# Reshaping a nanobody against a FeoA-like domain

Our target is a ferrous iron transporter FeoA-like domain-containing protein from a Planctomycetota bacterium: MSPSEPSLATLALNHRGIVREVVGNGAAADRLRELGLTRGTSVELLRQAPFGGPMIFSLRGYQLCLRPTEAAKVLVGLSTSPQ

Our starting binder is a nanobody, numbered sequentially rather than by an antibody scheme: QVQLVESGGGLVQAGGSLRLSCAVSGRTFSVYSMGWFRQAPGKEREFVAGINRDGRVFYVADSAKGRFTISRDNAKNSVYLQMDSLKPEDTALYYCAASRIIFLSLDGGEELFDYWGQGTQVTVSS

The site has two parts. The target's strands run through Ile56 and Tyr62 to Leu66, and its neighbouring helices contribute Arg31, Leu32, Leu35 and Glu70. The binder's CDR3 lies along the strand, making backbone hydrogen bonds to target Gln63 and Cys65, while CDR2 reaches a helix.

Every structure and binding effect here is a model's prediction, and experiments might disagree. We compare each mutant with the incumbent, the best design so far.

## Threonine in place of Ser99, phenylalanine in place of Ile102, serine in place of Asp107

All three sit in CDR3. Ser99 has no steady contact, Ile102 rests on target Tyr62 and Leu64, and Asp107 forms a salt bridge with target Arg67.

Predicted binding is impaired. The new ring adds target Leu35, but the bridge disappears; we cannot tell which mutation is responsible.

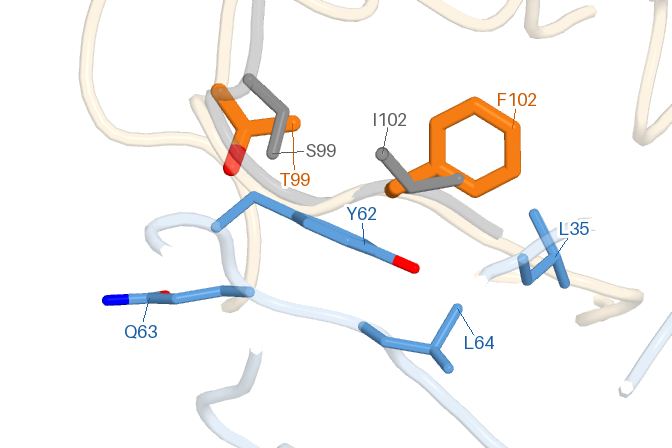
Phe102 and Thr99 with target Leu35, Tyr62 and Leu64; in close-ups, old side chains are gray, new ones orange and target residues blue. Here and below, any dashes link polar atoms that lie close in one sampled model; the text follows the consensus of the predictions, so the two can differ.

## Valine in place of Ile101, alanine in place of Ile102, tyrosine in place of Leu106

The binder's isoleucines cover the strands, Ile101 lying on target Ile56 and Cys65. Leu106 grazes target Arg67.

This mutant is predicted to bind less avidly than the incumbent. Alanine loses target Leu64 and tyrosine finds no partner. Reduced hydrophobic burial may contribute, although valine adds target Gln63.

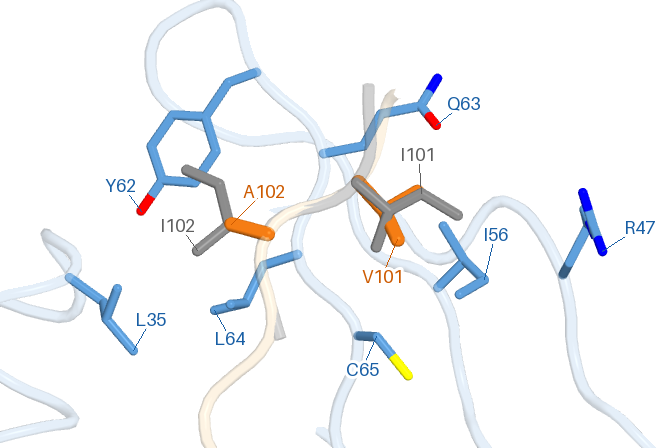
Ala102 and Val101 with target Ile56, Tyr62 and Leu64.

## Histidine in place of Arg56, arginine in place of Ile101 and Leu104, tryptophan in place of Ser105

CDR2's Arg56 pairs with target Glu34. Ile101 covers the strands, Leu104 nestles among target Leu32, Leu35 and Leu66, and Ser105 hydrogen-bonds to target Glu70.

This binder is expected to attach far less firmly. No reliable pose emerges, plausibly because two charges land on greasy surfaces.

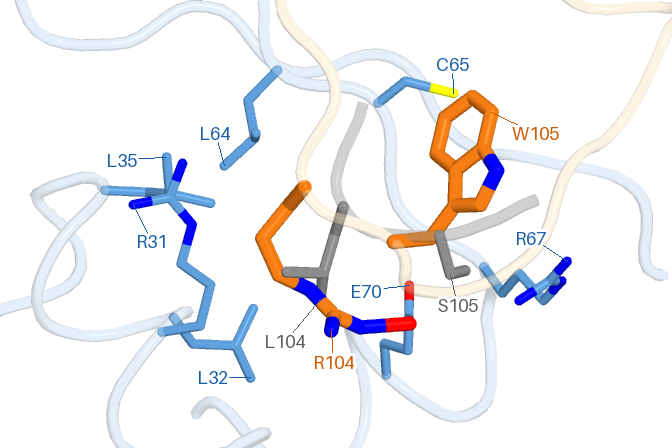
Arg104 and Trp105 with target Leu32, Leu35 and Glu70.

## Glutamine in place of Arg56, histidine in place of Arg100 and Ile101, glycine in place of Ile102

Here we alter the binder's bridge to target Glu34, a glancing contact with target Gln63, and both strand-covering isoleucines.

Predicted binding is severely impaired, and the placement is uncertain. Losing two adjacent hydrophobic side chains together may be too much.

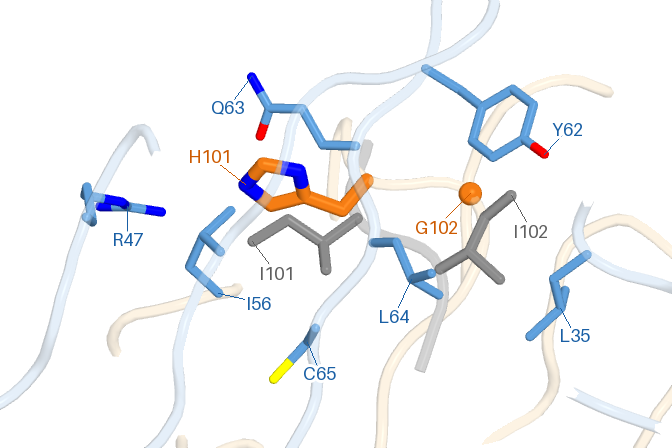
His101 and Gly102, laid onto the earlier design's pose, with target Ile56, Tyr62 and Leu64.

## Threonine in place of Ile101, isoleucine in place of Phe103, tyrosine in place of Asp107

The binder's Ile101 and Phe103 both touch target Cys65, and Asp107 pairs with target Arg67.

The mutant is predicted to bind far less avidly. Without a dependable pose, we can only suspect poorer coverage of that cysteine.

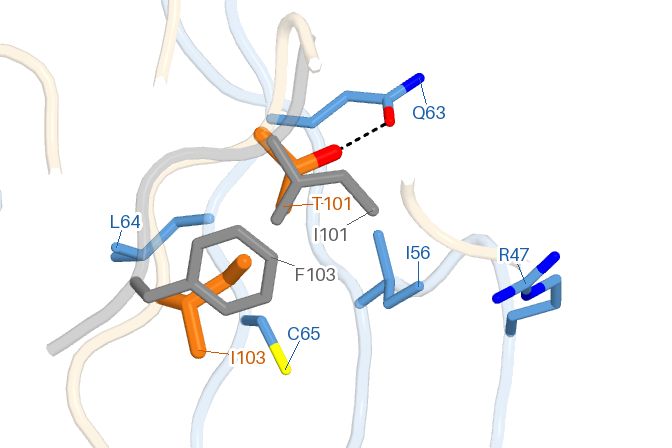
Thr101 and Ile103 with target Ile56 and Cys65.

## Aspartate in place of Leu106, serine in place of Asp107, glycine in place of Leu112

Both of these CDR3 leucines merely brush the target, while Asp107 holds the salt bridge.

The binder is expected to attach less firmly. Its Asp106 takes over the bridge to target Arg67, so that pairing apparently does not secure the interface.

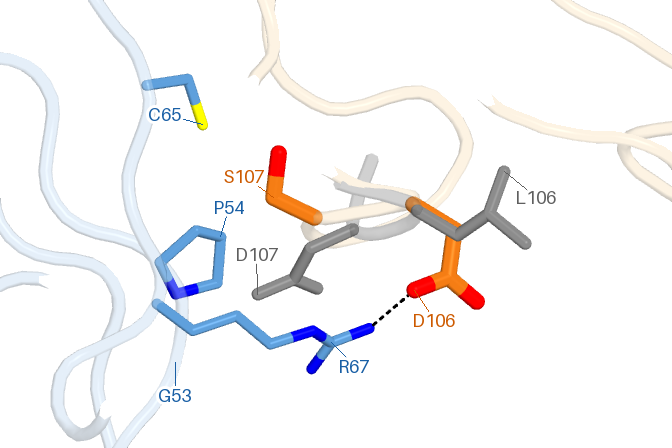
Ser107 and Asp106 with target Pro54 and Arg67.

## Glycine in place of Leu106, serine in place of Asp107, tyrosine in place of Phe113

The binder's Leu106 and Asp107 face target Arg67; Phe113 has no steady contact.

Predicted binding is improved, and all three mutations carry forward. The bridge is gone, but binder Ile101 gains target Leu64. Perhaps glycine lets the loop settle, though the contacts explain little.

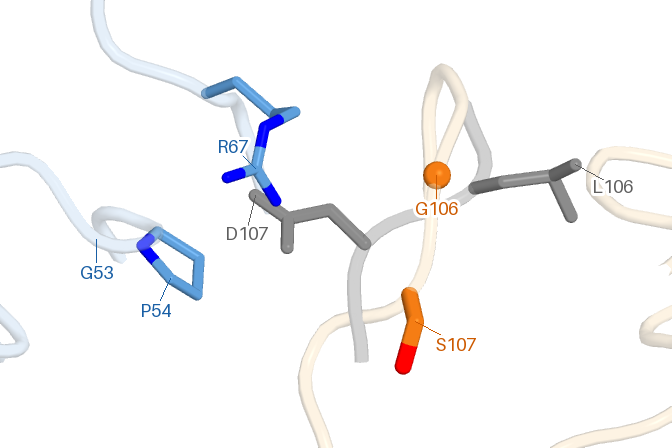
Ser107 and Gly106 with target Pro54 and Arg67.

## Arginine in place of Tyr32, tyrosine in place of Leu104, glycine in place of Leu112

CDR1's Tyr32 makes no steady contact. Leu104 occupies the pocket by the helices, and Leu112 now rests on target Ile56.

This mutant is predicted to bind about as well as the incumbent, which stays. Tyrosine reaches target Leu35 and hydrogen-bonds to the target's Ala28 backbone, possibly offsetting the contact lost with glycine.

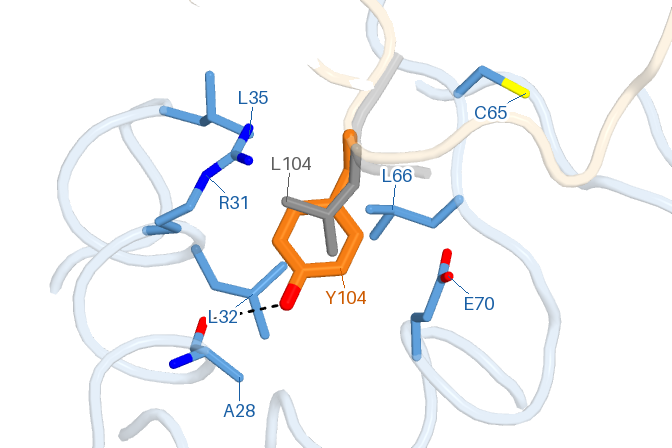
Tyr104 with target Ala28, Leu32 and Leu35.

## Serine in place of Arg53, leucine in place of Ile102, phenylalanine in place of Leu104, proline in place of Gly108

CDR2's Arg53 skims target Tyr62, and CDR3's Gly108 skims target Pro54. Ile102 and Leu104 supply hydrophobic packing.

Firmer attachment is expected, making this the incumbent. Binder Phe104 adds target Ala28 and Leu35 despite losing a backbone hydrogen bond, and Leu102 trades target Leu64 for Leu35. A fuller pocket is a plausible explanation.

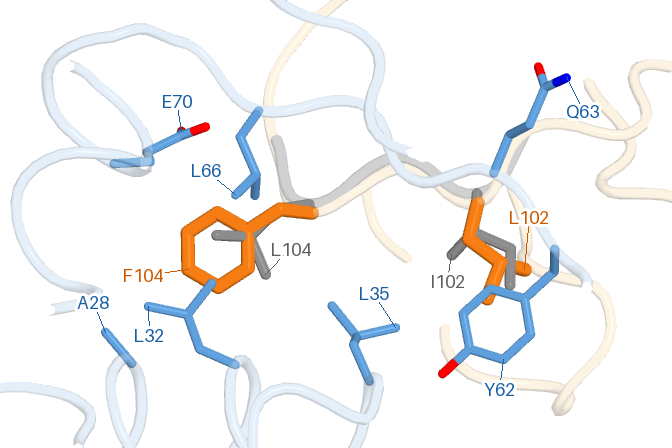
Phe104 and Leu102 with target Ala28, Leu35 and Tyr62.

## Leucine in place of Tyr32, arginine in place of Ser53, phenylalanine in place of Leu102

The binder's Tyr32 and Ser53 lack steady partners; Leu102 touches target Leu35 and Tyr62.

Predicted binding is improved, and we keep all three. The restored Arg53 lies against target Tyr62, Phe102 adds target Leu64, and Phe104 regains its backbone bond. Ile101 loses some packing, but the gains seem to outweigh that.

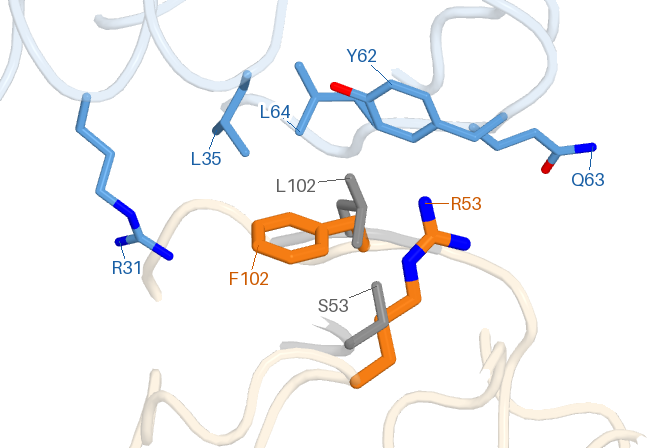
Phe102 and Arg53 with target Leu35, Tyr62 and Leu64.

## Lysine in place of Gly106 and Leu112, threonine in place of Ser107, isoleucine in place of Glu111

Of these CDR3 residues, only Leu112 packs appreciably, on target Ile56. The others skim target Arg67 or Arg47.

The mutant is predicted to bind far less avidly. Although binder Ile111 gains target Pro54 and Ile56, both lysines sit near target arginines, suggesting repulsion.

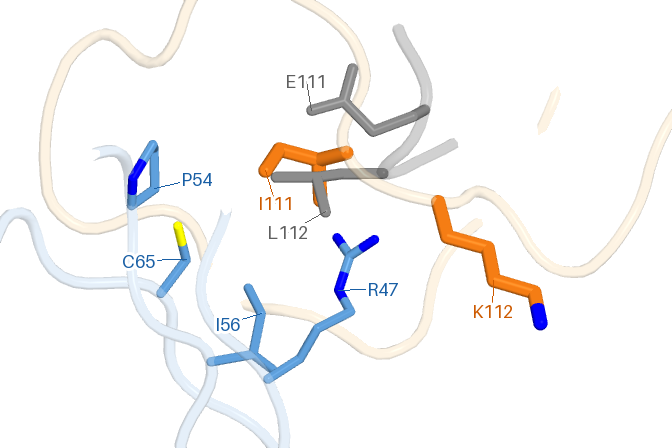
Lys112 and Ile111 with target Arg47, Pro54 and Ile56.

## Lysine in place of Asn52, valine in place of Phe103, tyrosine in place of Ser105

CDR2's Asn52 grazes target Arg31. Phe103 covers target Cys65, and Ser105 bonds to target Glu70.

The modelled attachment is much looser. Valine offers the cysteine less surface, and tyrosine leans on target Arg67 and Glu70 without the hydrogen bond. Either could be costly.

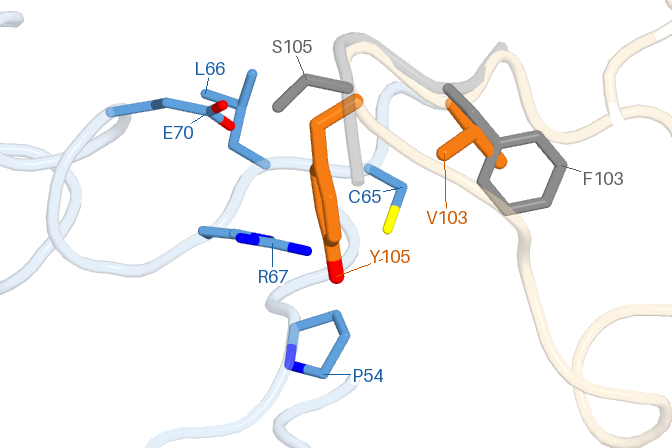
Tyr105 and Val103 with target Cys65, Arg67 and Glu70.

## Arginine in place of Phe29, isoleucine in place of Phe102, leucine in place of Phe104, phenylalanine in place of Tyr113

The binder's Phe29 and Tyr113 lack steady contacts, whereas Phe102 and Phe104 meet at target Leu35.

Predicted binding is impaired. Isoleucine keeps the same partners, but leucine loses target Ala28 and Leu35, hinting that the pocket prefers a ring.

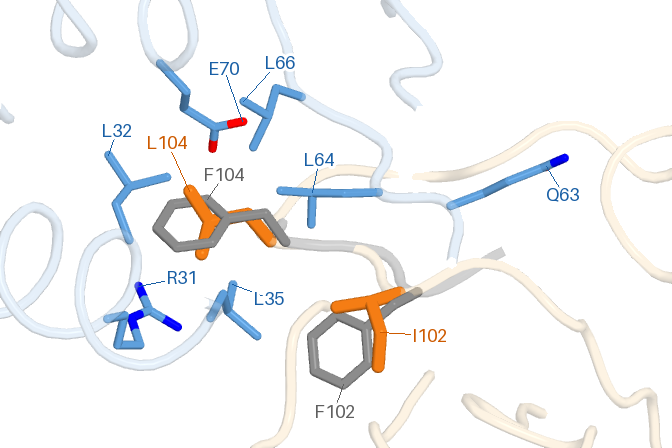
Leu104 and Ile102 with target Leu32, Leu35 and Leu64.

## Glutamate in place of Arg56, glycine in place of Phe102, tyrosine in place of Ser107

The binder's Arg56 pairs with target Glu34 but lies near target Arg31. Phe102 spans target Leu35, Tyr62 and Leu64, and Ser107 skims target Arg67.

This mutant is predicted to bind about as well as the incumbent, which remains. Glycine keeps only the backbone bonds. Relief of the arginine repulsion, Tyr107 reaching target Pro54, and extra packing by Ile101 may compensate.

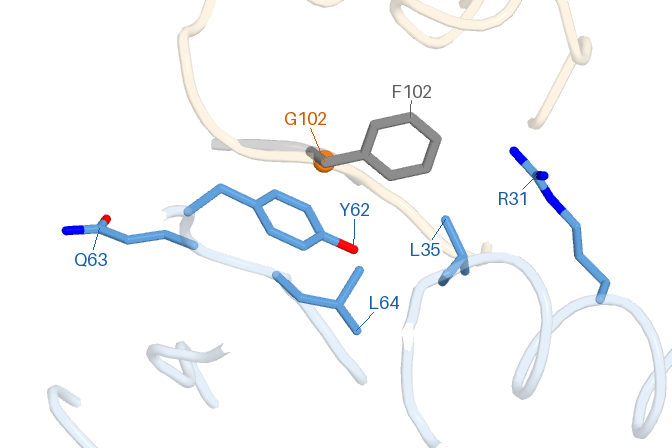
Gly102 with target Leu35, Tyr62 and Leu64.

## Tryptophan in place of Phe103, tyrosine in place of Phe104 and Leu112, asparagine in place of Ser105

In the binder, Phe103 covers target Cys65, Phe104 fills the pocket, Ser105 engages target Glu70, and Leu112 touches target Ile56.

The binder is expected to attach far more weakly. Yet most contacts persist, and Tyr104 adds hydrogen bonds, so the contacts leave this result unexplained.

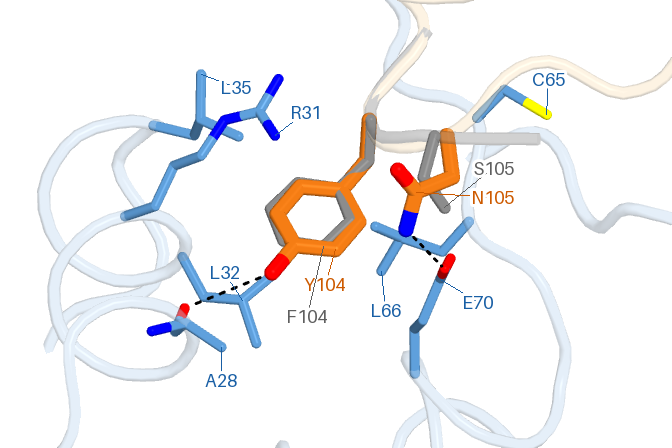
Tyr104 and Asn105 with target Ala28, Arg31 and Glu70.

## Tyrosine in place of Ser105, serine in place of Glu111, glutamate in place of Leu112

The binder's Ser105 bonds to target Glu70, Glu111 brushes target Arg47, and Leu112 lies on target Ile56.

Predicted binding is severely impaired. Glu112 exchanges its packing for a bridge to target Arg47, and tyrosine again forfeits the hydrogen bond, strengthening the case for serine.

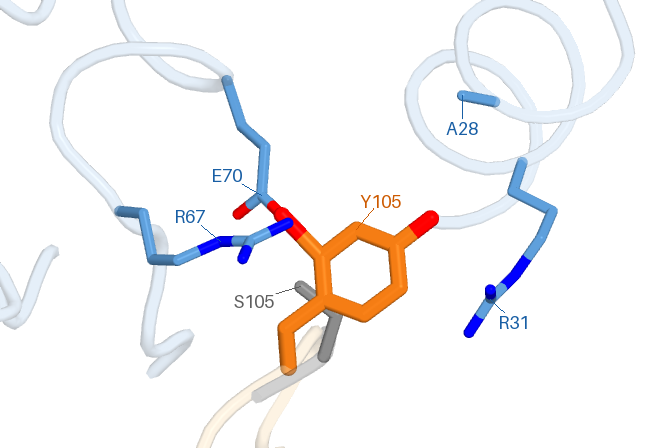
Tyr105 with target Arg67 and Glu70.

## Phenylalanine in place of Arg53, arginine in place of Phe103, alanine in place of Ser107

The binder's Arg53 rests on target Tyr62 and Phe103 on target Cys65; Ser107 hardly reaches target Arg67.

The mutant is predicted to bind far less avidly. Both packing contacts survive, but a positive charge probably suits the cysteine's surroundings poorly.

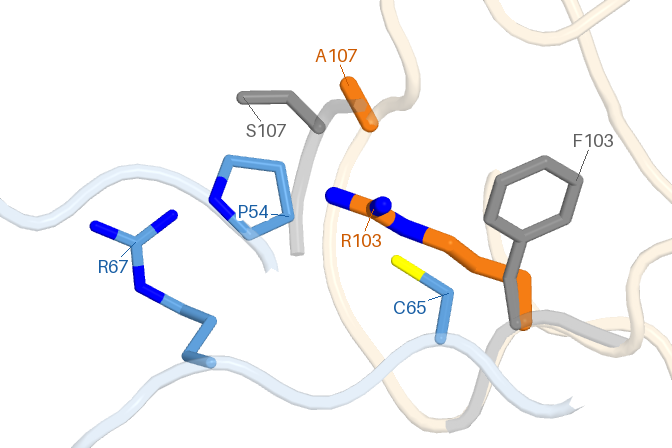
Arg103 and Ala107 with target Pro54, Cys65 and Arg67.

## The resulting design and the target's preferences

The best design overall carries Leu32, Phe102, Phe104, Gly106, Ser107, Pro108 and Tyr113: QVQLVESGGGLVQAGGSLRLSCAVSGRTFSVLSMGWFRQAPGKEREFVAGINRDGRVFYVADSAKGRFTISRDNAKNSVYLQMDSLKPEDTALYYCAASRIFFFSGSPGEELYDYWGQGTQVTVSS

It is predicted to bind far better than the start, with a confidently modelled interface.

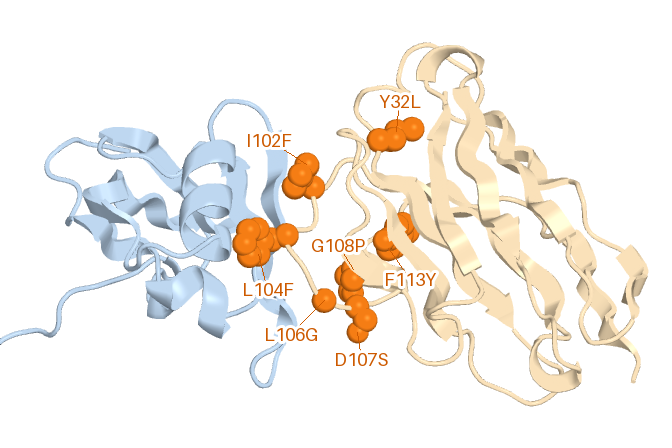
The final complex, target pale blue and binder pale orange, with side chains that differ from the start as orange spheres.

What does this target want? The predictions favor a CDR3 whose positions 102 and 104 pair with the backbone of target Gln63 and Cys65. They favor phenylalanine at binder 104 for the leucine-lined pocket, and at 102, although glycine there is tolerated alongside other mutations. Binder Ile101 and Phe103 should cover target Cys65, with a small Ser105 bonding to target Glu70. Every mutant altering any of those three is predicted to fare worse, though none is tested alone.

Binder Arg53, Arg56 and Leu112 support the edges, and a salt bridge to target Arg67 looks dispensable. The predictions argue against charges at binder 101, 103 and 104, bulk at 105, and lysines facing the target's arginines.